Mutating a minibinder against an archaeal winged helix-turn-helix protein

The starting design is a 67-residue minibinder that lays two helices against its target, an ArnR1-like winged helix-turn-helix domain-containing protein from a Thorarchaeota archaeon.

Target sequence, possibly one domain of the protein: MSEKEKLYKAIERAGLGDGLIGRSHGLILEALTTGDFCKSEIFDKVKGKNYLTAPQQVIRATDQLVEIGAVKAVGKRKTEYAEIGEEEEVYSITDRGRILLEDLRAKFSTFER

Starting binder sequence: NELEEKFEKIYNYVYFRFFEKKAEELAASSPPPSDEEEDALFDKFFAETKDEIYEAAKKRFEKFLNN

Backbone model:
């Protein structure tokens, strides 16, 4: 089974079909093409775009991307403004995530609104 | 200016961490809230904690200025 077939089966299994994976997921995936980041760093990069105005919206969209295999956890680190003991999970885009990003870019001319 | 930008970054980090802890609590609920219920709970949570978030961010900013 191709990675593209695996992607769309994962989306269906997660109940995220019928357009529930959209511009906001594209923004998060684009941020993750520039490096591996924690959710707080993803939030800082994408907040205020396409209805990503509050942290739970970024958390929810990122967790959906993890659920479908488009993003994976790759470790923990302390971010720039963290204090001792405040480690966060680090996320990386996967090959499946790059396929999804290509498909989203074909569907949307821009992810920002 | 650089100080305002630094405070905004620290505020956003503290704001995010407060929400992340609350999101973990809500995800552990039985049953966990729907997306719409979660958003309403976060509106209430922010109204209840916004002063606490600000004060925590301010204290953290002061620590960075002193280092």
């Amino acid at each position: 089974m191709s990675e593209k077939e695996k992607l769309y089966k994962a989306i269906e299994r997660a109940g995220l079909g019928d357009g529930l994976i959209g511009r906001s997921h594209g923004l998060i995936l684009e941020a993750l093409t520039t490096g591996d980041f924690c959710k707080s760093e993803i939030f800082d990069k994408v907040k205020g775009k396409n209805y990503l105005t509050a942290p739970q919206q970024v958390i929810r969209a990122t967790d959906q991307l993890v659920e479908i295999g488009a993003v994976k956890a790759v470790g923990k680190r302390k971010t720039e403004y963290a204090e001792i003991g405040e480690e966060e999970e680090v996320y990386s885009i996967t090959d499946r995530g790059r396929i999804l990003l290509e498909d989203l870019r074909a569907k949307f001319s821009t992810f920002e609104r | 200016n650089e100080l305002e930008e630094k405070f905004e970054k620290i505020y956003n980090y503290v704001y995010f961490r407060f929400f992340e802890k609350k999101a973990e609590e809500l995800a552990a609920s039985s049953p966990p809230p729907s997306d719409e219920e979660e958003d309403a709970l976060f509106d209430k949570f922010f109204a209840e904690t916004k002063d606490e978030i600000y004060e925590a961010a301010k204290k953290r900013f002061e620590k960075f200025l002193n280092n």

All structures and binding outcomes here are computed predictions, not measurements.

On the binder's first helix, Phe16 nestles among target Lys39, Ser40, Phe43, Pro55 and Ile59, while binder Lys6, Lys9, Ile10 and Tyr13 gather around Tyr81 in a target loop. The second helix relies more on charge. Its Asp35, Glu38 and Asp39 pair with target Arg60, and the binder's own Arg60 pairs with target Glu83 and Glu86. Each round mutates the current lead, the best design so far, and is judged against it.

1. Q: What do K6I and F42T, one on each helix, do together? A: They are expected to reduce affinity greatly. Binder Lys6 rests against target Tyr81, which Ile6 only grazes. Binder Thr42 keeps the phenylalanine's contact with target Gln56 and adds a hydrogen bond, but binder Asp39 loses its own bond to that glutamine. These shorter, beta-branched side chains may fill the space poorly, though neither can be blamed alone.

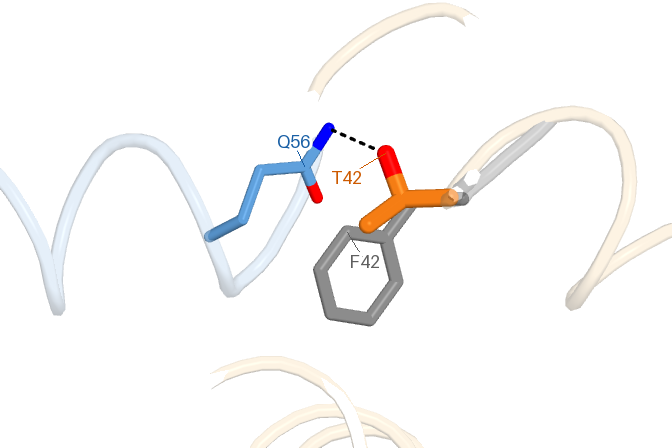
F42T beside target Gln56, with the old side chain gray, the new one orange and target residues blue. Dashes in these pictures mark polar contacts in a single prediction; the text goes by what most predictions agree on, which may be fewer bonds.

2. Q: How does the binder respond to E20I with D39N? A: It is predicted to bind far more weakly. Binder Ile20 stays against target Ile59 and removes a negative charge near target Glu88. Binder Asn39, however, trades a salt bridge to target Arg60 and a hydrogen bond to target Gln56 for a hydrogen bond to that arginine. Losing the charge pair is a plausible cause.

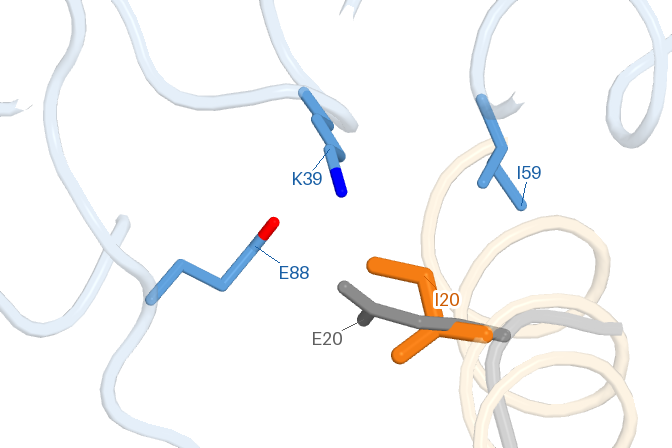
E20I with target Lys39, Ile59 and Glu88.

3. Q: What comes of K6L, N12W and F16D, all on the first helix? A: The set is predicted to be very harmful. The variant cannot be placed reliably on the target, so its contacts are unknown. In the lead, binder Lys6 meets target Tyr81, binder Asn12 hydrogen-bonds to target Lys47, and binder Phe16 covers a partly hydrophobic patch. Burying aspartate there would probably be costly, although the other mutations may contribute.

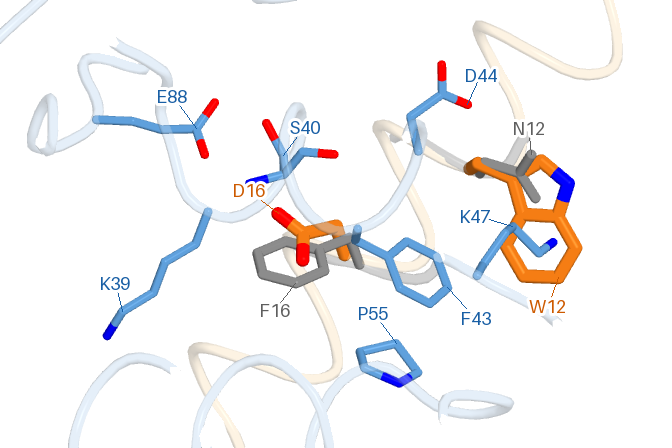
F16D and N12W overlaid on the earlier design's pose, near target Lys39, Phe43, Lys47 and Pro55.

4. Q: What is the effect of Y13S alone? A: It is expected to reduce affinity. Binder Tyr13 spans target Ser40, Tyr81 and Ala82, whereas serine reaches only Tyr81. Target Glu86 also switches salt-bridge partners, from binder Arg60 to binder Arg17 and Lys21. A large ring seems useful for linking the target's helix and loop.

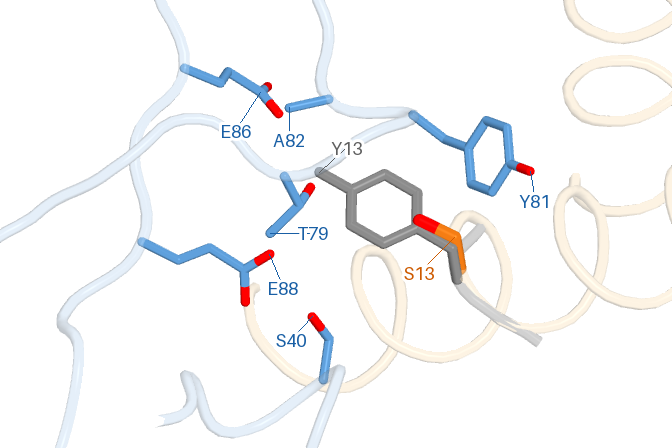
Y13S among target Ser40, Tyr81, Ala82 and Glu86.

5. Q: How do N12K, E20Q and A23G fare on the first helix? A: This variant is predicted to bind much more weakly. Binder Lys12 exchanges a hydrogen bond to target Lys47 for a salt bridge to target Asp44, while lying against target Phe43 and Lys47. Binder Gln20 still meets target Ile59, but Gly23 loses the alanine's faint contact with it. Glycine may loosen the helix, and the neighbouring lysines may repel.

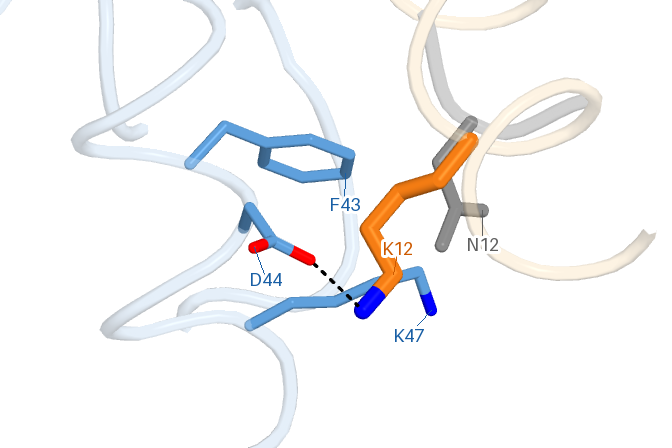
N12K with target Phe43, Asp44 and Lys47.

6. Q: What does F64L do near the end of the second helix? A: It is predicted to be harmless but no improvement, so the starting design remains the current lead. Neither side chain holds a lasting contact with the target here, which fits the result, although binder Lys6 slips away from target Tyr81.

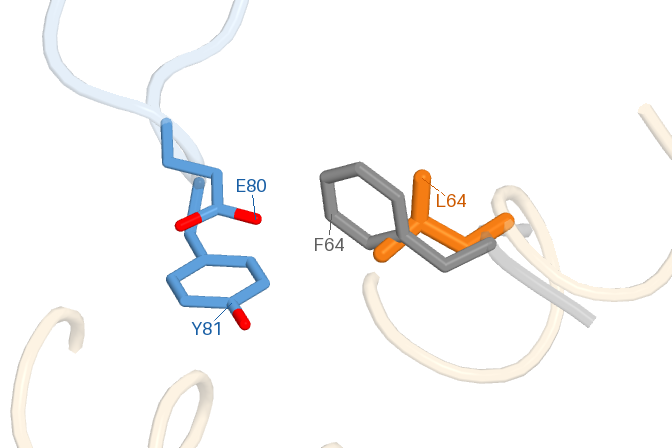
F64L near target Glu80 and Tyr81.

7. Q: What happens with K6L by itself? A: It is expected to enhance affinity and joins the current lead. Binder Leu6 leans on target Tyr81 as lysine did, while binder Asn12 loses its hydrogen bond to target Lys47. An uncharged, hydrophobic partner probably suits the aromatic ring. Shape may count too, since isoleucine hardly reaches it in round 1.

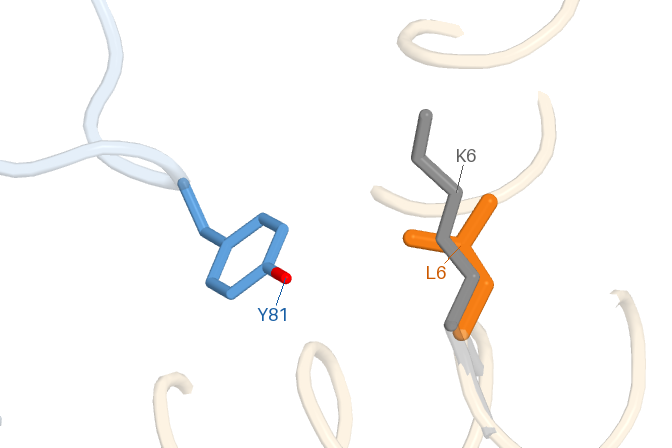
K6L beside target Tyr81.

8. Q: How does N12L affect the first helix's hold? A: Predicted affinity is about the same, and the mutation is not kept. Both asparagine and leucine lie against target Lys47, so the extra hydrophobic surface finds no new partner.

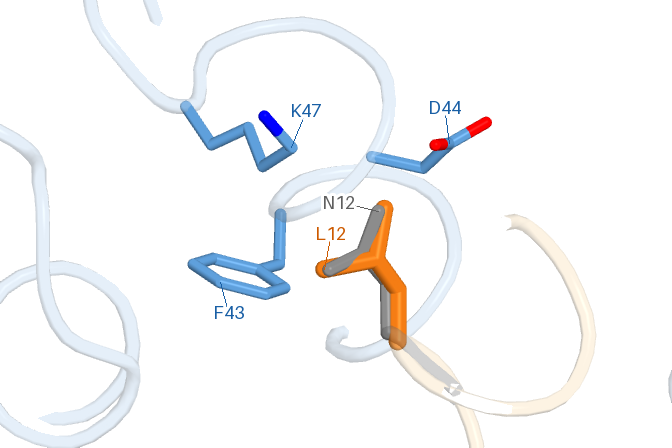
N12L with target Phe43, Asp44 and Lys47.

9. Q: What follows from pairing E20Q with A23V? A: The binder is predicted to bind more tightly, and both mutations are carried forward. Binder Gln20 stays on target Ile59 without placing a like charge near target Glu88. Binder Val23 settles against target Gln56 and Ile59, where alanine only brushed the latter. Binder Arg17 gives up its salt bridge to target Glu88 and meets target Glu86. Less repulsion and fuller packing could both help, though E20Q also appears in the set rejected in round 5.

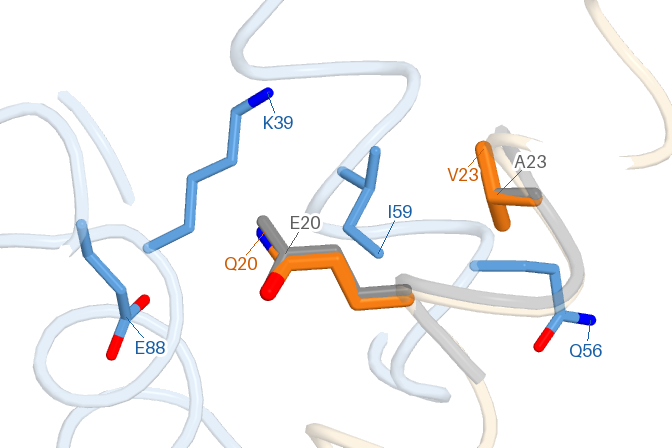
E20Q and A23V with target Lys39, Gln56, Ile59 and Glu88.

10. Q: What does F64R bring to the second helix? A: It is predicted to be harmful. In the current lead, binder Phe64 now touches target Tyr81. Arginine keeps that contact and adds a salt bridge to target Glu80 and a hydrogen bond to its backbone. However, binder Leu6 leaves target Tyr81, and binder Asp35 loses a backbone hydrogen bond to target Arg60. The new polar bonds apparently fail to repay such losses.

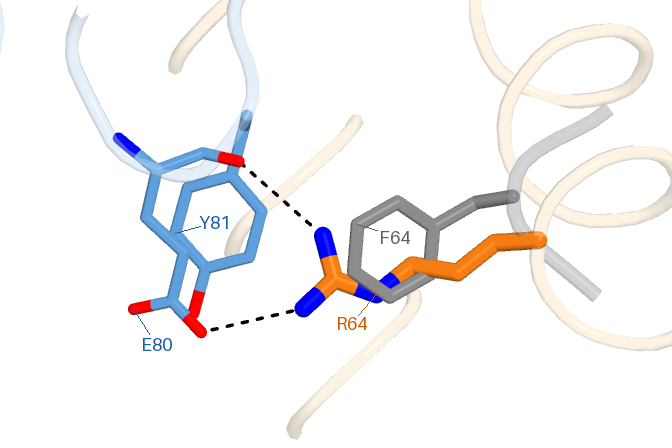
F64R with target Glu80 and Tyr81.

11. Q: How do Y13F and R60S work out together? A: They are expected to reduce affinity sharply. Lacking the hydroxyl, binder Phe13 cannot hydrogen-bond to target Glu86, and it exchanges target Ala82 for Thr79. Binder Ser60 scarcely reaches target Glu83, losing the arginine's salt bridges to target Glu83 and Glu86 and its hydrogen bond to the target Tyr81 backbone. Both mutations strip bonds from one loop, so their costs may add up.

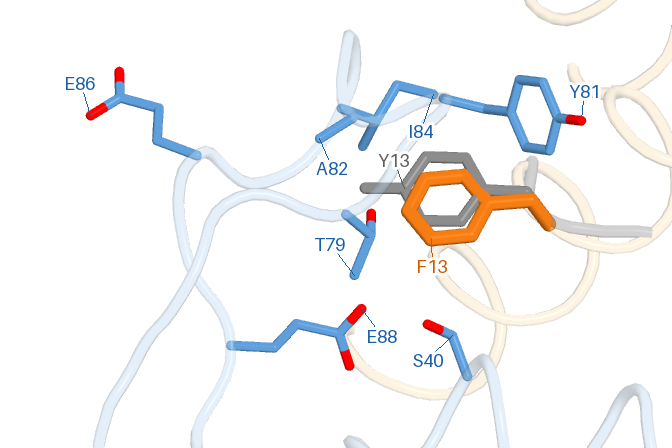
Y13F among target Ser40, Thr79, Tyr81, Ala82 and Glu86.

12. Q: What is the result of Y15E, E36A and R60Q? A: The trio is predicted to be harmless, with no real gain, and is not adopted. Binder Glu15 retains the tyrosine's contacts with target Phe43 and Pro55 and gains a salt bridge to target Lys47. Binder Gln60 loses the arginine's salt bridges but still bonds to the target Tyr81 backbone. Binder position 36 stays off the interface. A gain and a loss may be cancelling.

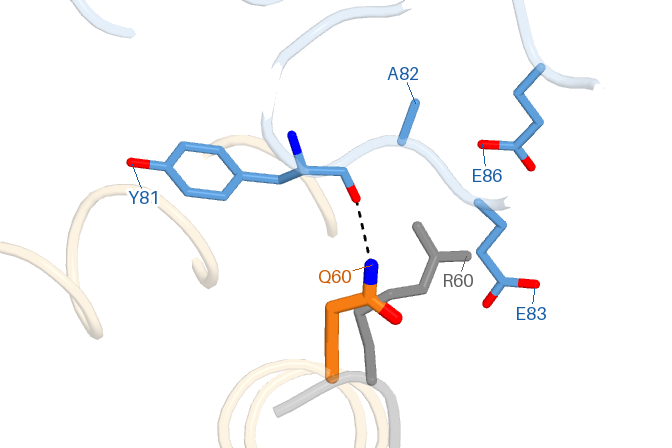
Binder R60Q with target Tyr81, Ala82, Glu83 and Glu86.

13. Q: And what of E2A, Y15E and F42M? A: They are predicted to be helpful, and all three enter the current lead. Binder Glu15 again pairs with target Lys47, this time with binder Arg60 intact, and binder Asn12 gains contact with target Phe43 and a hydrogen bond to target Lys47. Binder Met42 takes the phenylalanine's place against target Gln56, while binder position 2 makes no lasting contact either way. The new salt bridge is an appealing explanation, but it is not tested alone.

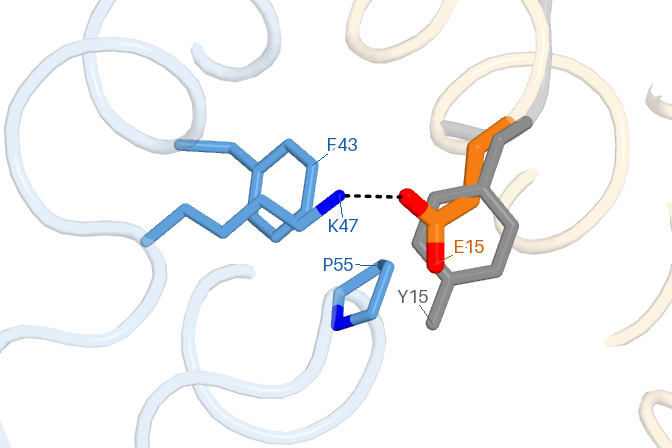
Y15E with target Phe43, Lys47 and Pro55.

14. Q: What difference does F64Y make? A: Affinity is expected to stay much the same, so binder Phe64 remains. Tyrosine preserves the contact with target Tyr81 and adds a hydrogen bond to target Glu80. That bond may be worth little more than the bonds to water it replaces.

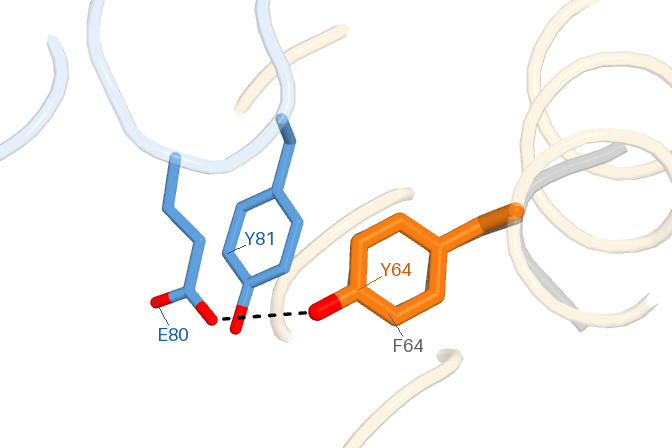
F64Y with target Glu80 and Tyr81.

15. Q: How does K9Y fare on the first helix? A: The variant is predicted to bind more weakly. Binder Lys9 forms a salt bridge with target Asp44 and lies along target Tyr81. Tyrosine touches both but cannot pair charges, suggesting that a positive charge matters more here than added bulk.

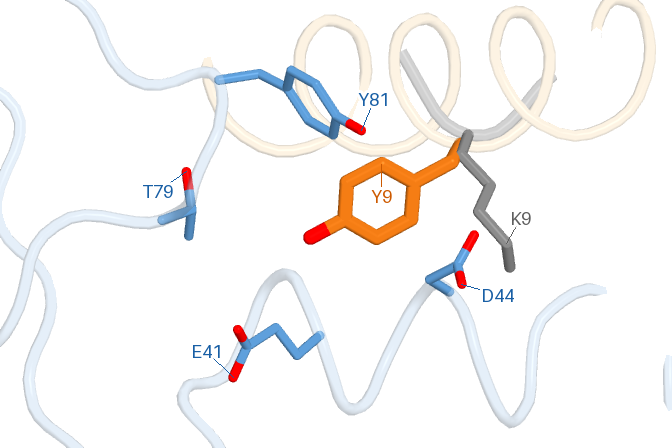
K9Y among target Glu41, Asp44, Thr79 and Tyr81.

16. Q: What happens when F19Y accompanies F64L? A: The pair is expected to reduce affinity. Binder Tyr19 meets target Pro55 just as phenylalanine does, while binder Leu64 loses touch with target Tyr81. F64L is neutral in round 6, but there it has no contact to lose. That loss, or an unpaired hydroxyl at binder position 19, could be responsible.

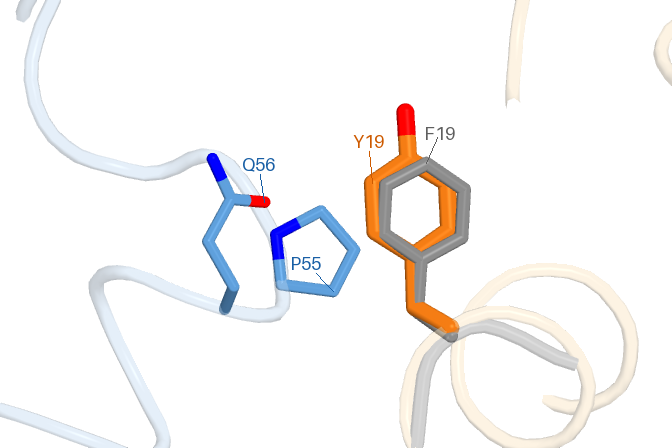
F19Y near target Pro55 and Gln56.

17. Q: What do E15I, F16I and E38K do in combination? A: They are predicted to be harmful. Binder Ile15 forfeits the salt bridge to target Lys47. Binder Ile16 has the same target neighbours as phenylalanine but may fill the space less well. Binder Lys38 loses the glutamate's contact with target Gln56 and salt bridge to target Arg60, and brings a like charge near that arginine. Any of these could contribute.

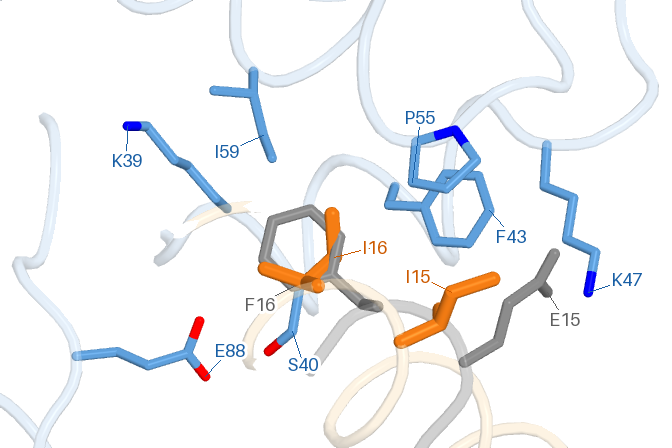
F16I and E15I among target Lys39, Phe43, Lys47, Pro55 and Ile59.

18. Q: How do D35A and K63R fare on the second helix? A: They are predicted to be harmless without improving the lead, and are not kept. Binder Ala35 loses the salt bridge to target Arg60 but retains the packing and backbone hydrogen bond. Binder Arg63 pairs with target Glu83 as lysine does. The charge at binder position 35 looks dispensable, perhaps because binder Glu38 and Asp39 remain.

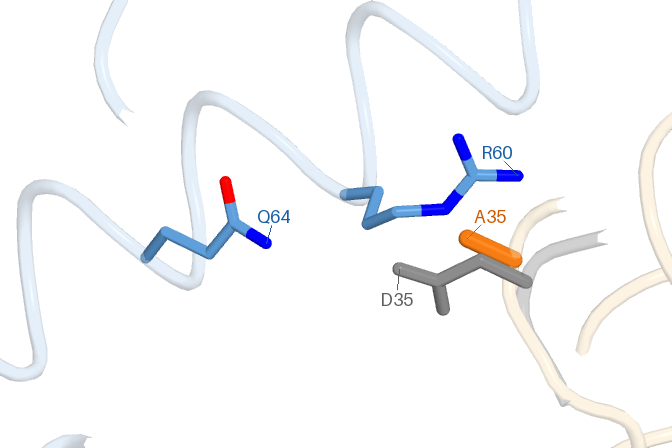
D35A with target Arg60 and Gln64.

19. Q: What does E38Q do on its own? A: Predicted affinity is essentially unchanged, and the current lead stands. Binder Gln38 still lies against target Gln56 and replaces the salt bridge to target Arg60 with a hydrogen bond. With other binder acids nearby, a neutral polar partner appears sufficient.

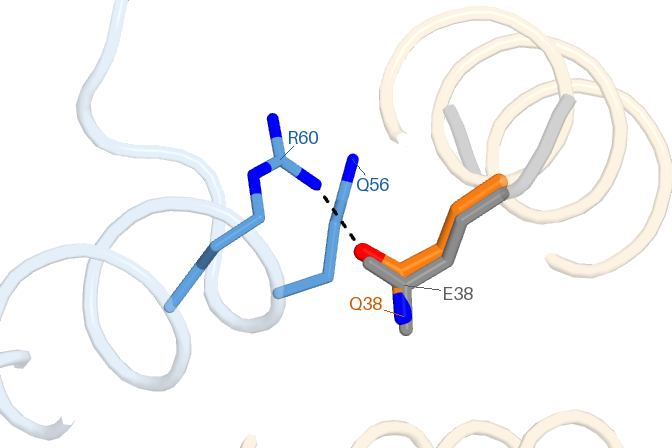
E38Q with target Gln56 and Arg60.

The best design overall comes from round 13. It carries E2A, K6L, Y15E, E20Q, A23V and F42M, has a confidently modelled interface, and is predicted to bind far more tightly than the starting design.

Final binder sequence: NALEELFEKIYNYVEFRFFQKKVEELAASSPPPSDEEEDALMDKFFAETKDEIYEAAKKRFEKFLNN

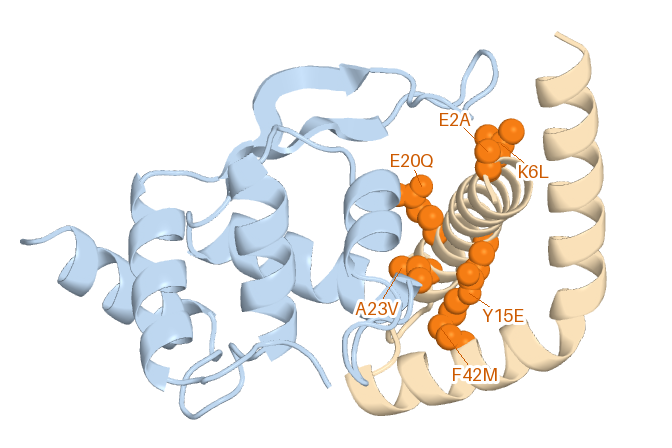
The whole final complex, with the target pale blue, the binder pale orange and side chains that differ from the start as orange spheres.

Against this target, the predictions favor a binder whose first helix supplies well-fitted hydrophobic and aromatic side chains: Leu6 and Tyr13 at target Tyr81, and Phe16, Phe19 and Val23 along the surface formed by target Phe43, Pro55 and Ile59. Around these they favor matched charges, with binder Lys9 facing target Asp44, binder Glu15 facing target Lys47, and neutral binder Gln20 in place of an acid near target Glu88. Of these binder positions, 6, 9 and 13 have support from single mutations, while the rest are inferred from combinations.

On the second helix, the predictions favor acidic partners for target Arg60, probably binder Asp39 above all, since the charge at either 35 or 38 can be spared. They also favor keeping binder Met42 against target Gln56, a long polar side chain at binder position 60 that reaches the target loop, and an aromatic ring at binder position 64. They disfavor shrinking binder Tyr13 to serine, replacing binder Lys9 with tyrosine and putting arginine at 64. With less certainty, they also argue against a binder with aspartate at 16, glycine at 23, lysine at 38 or serine at 60.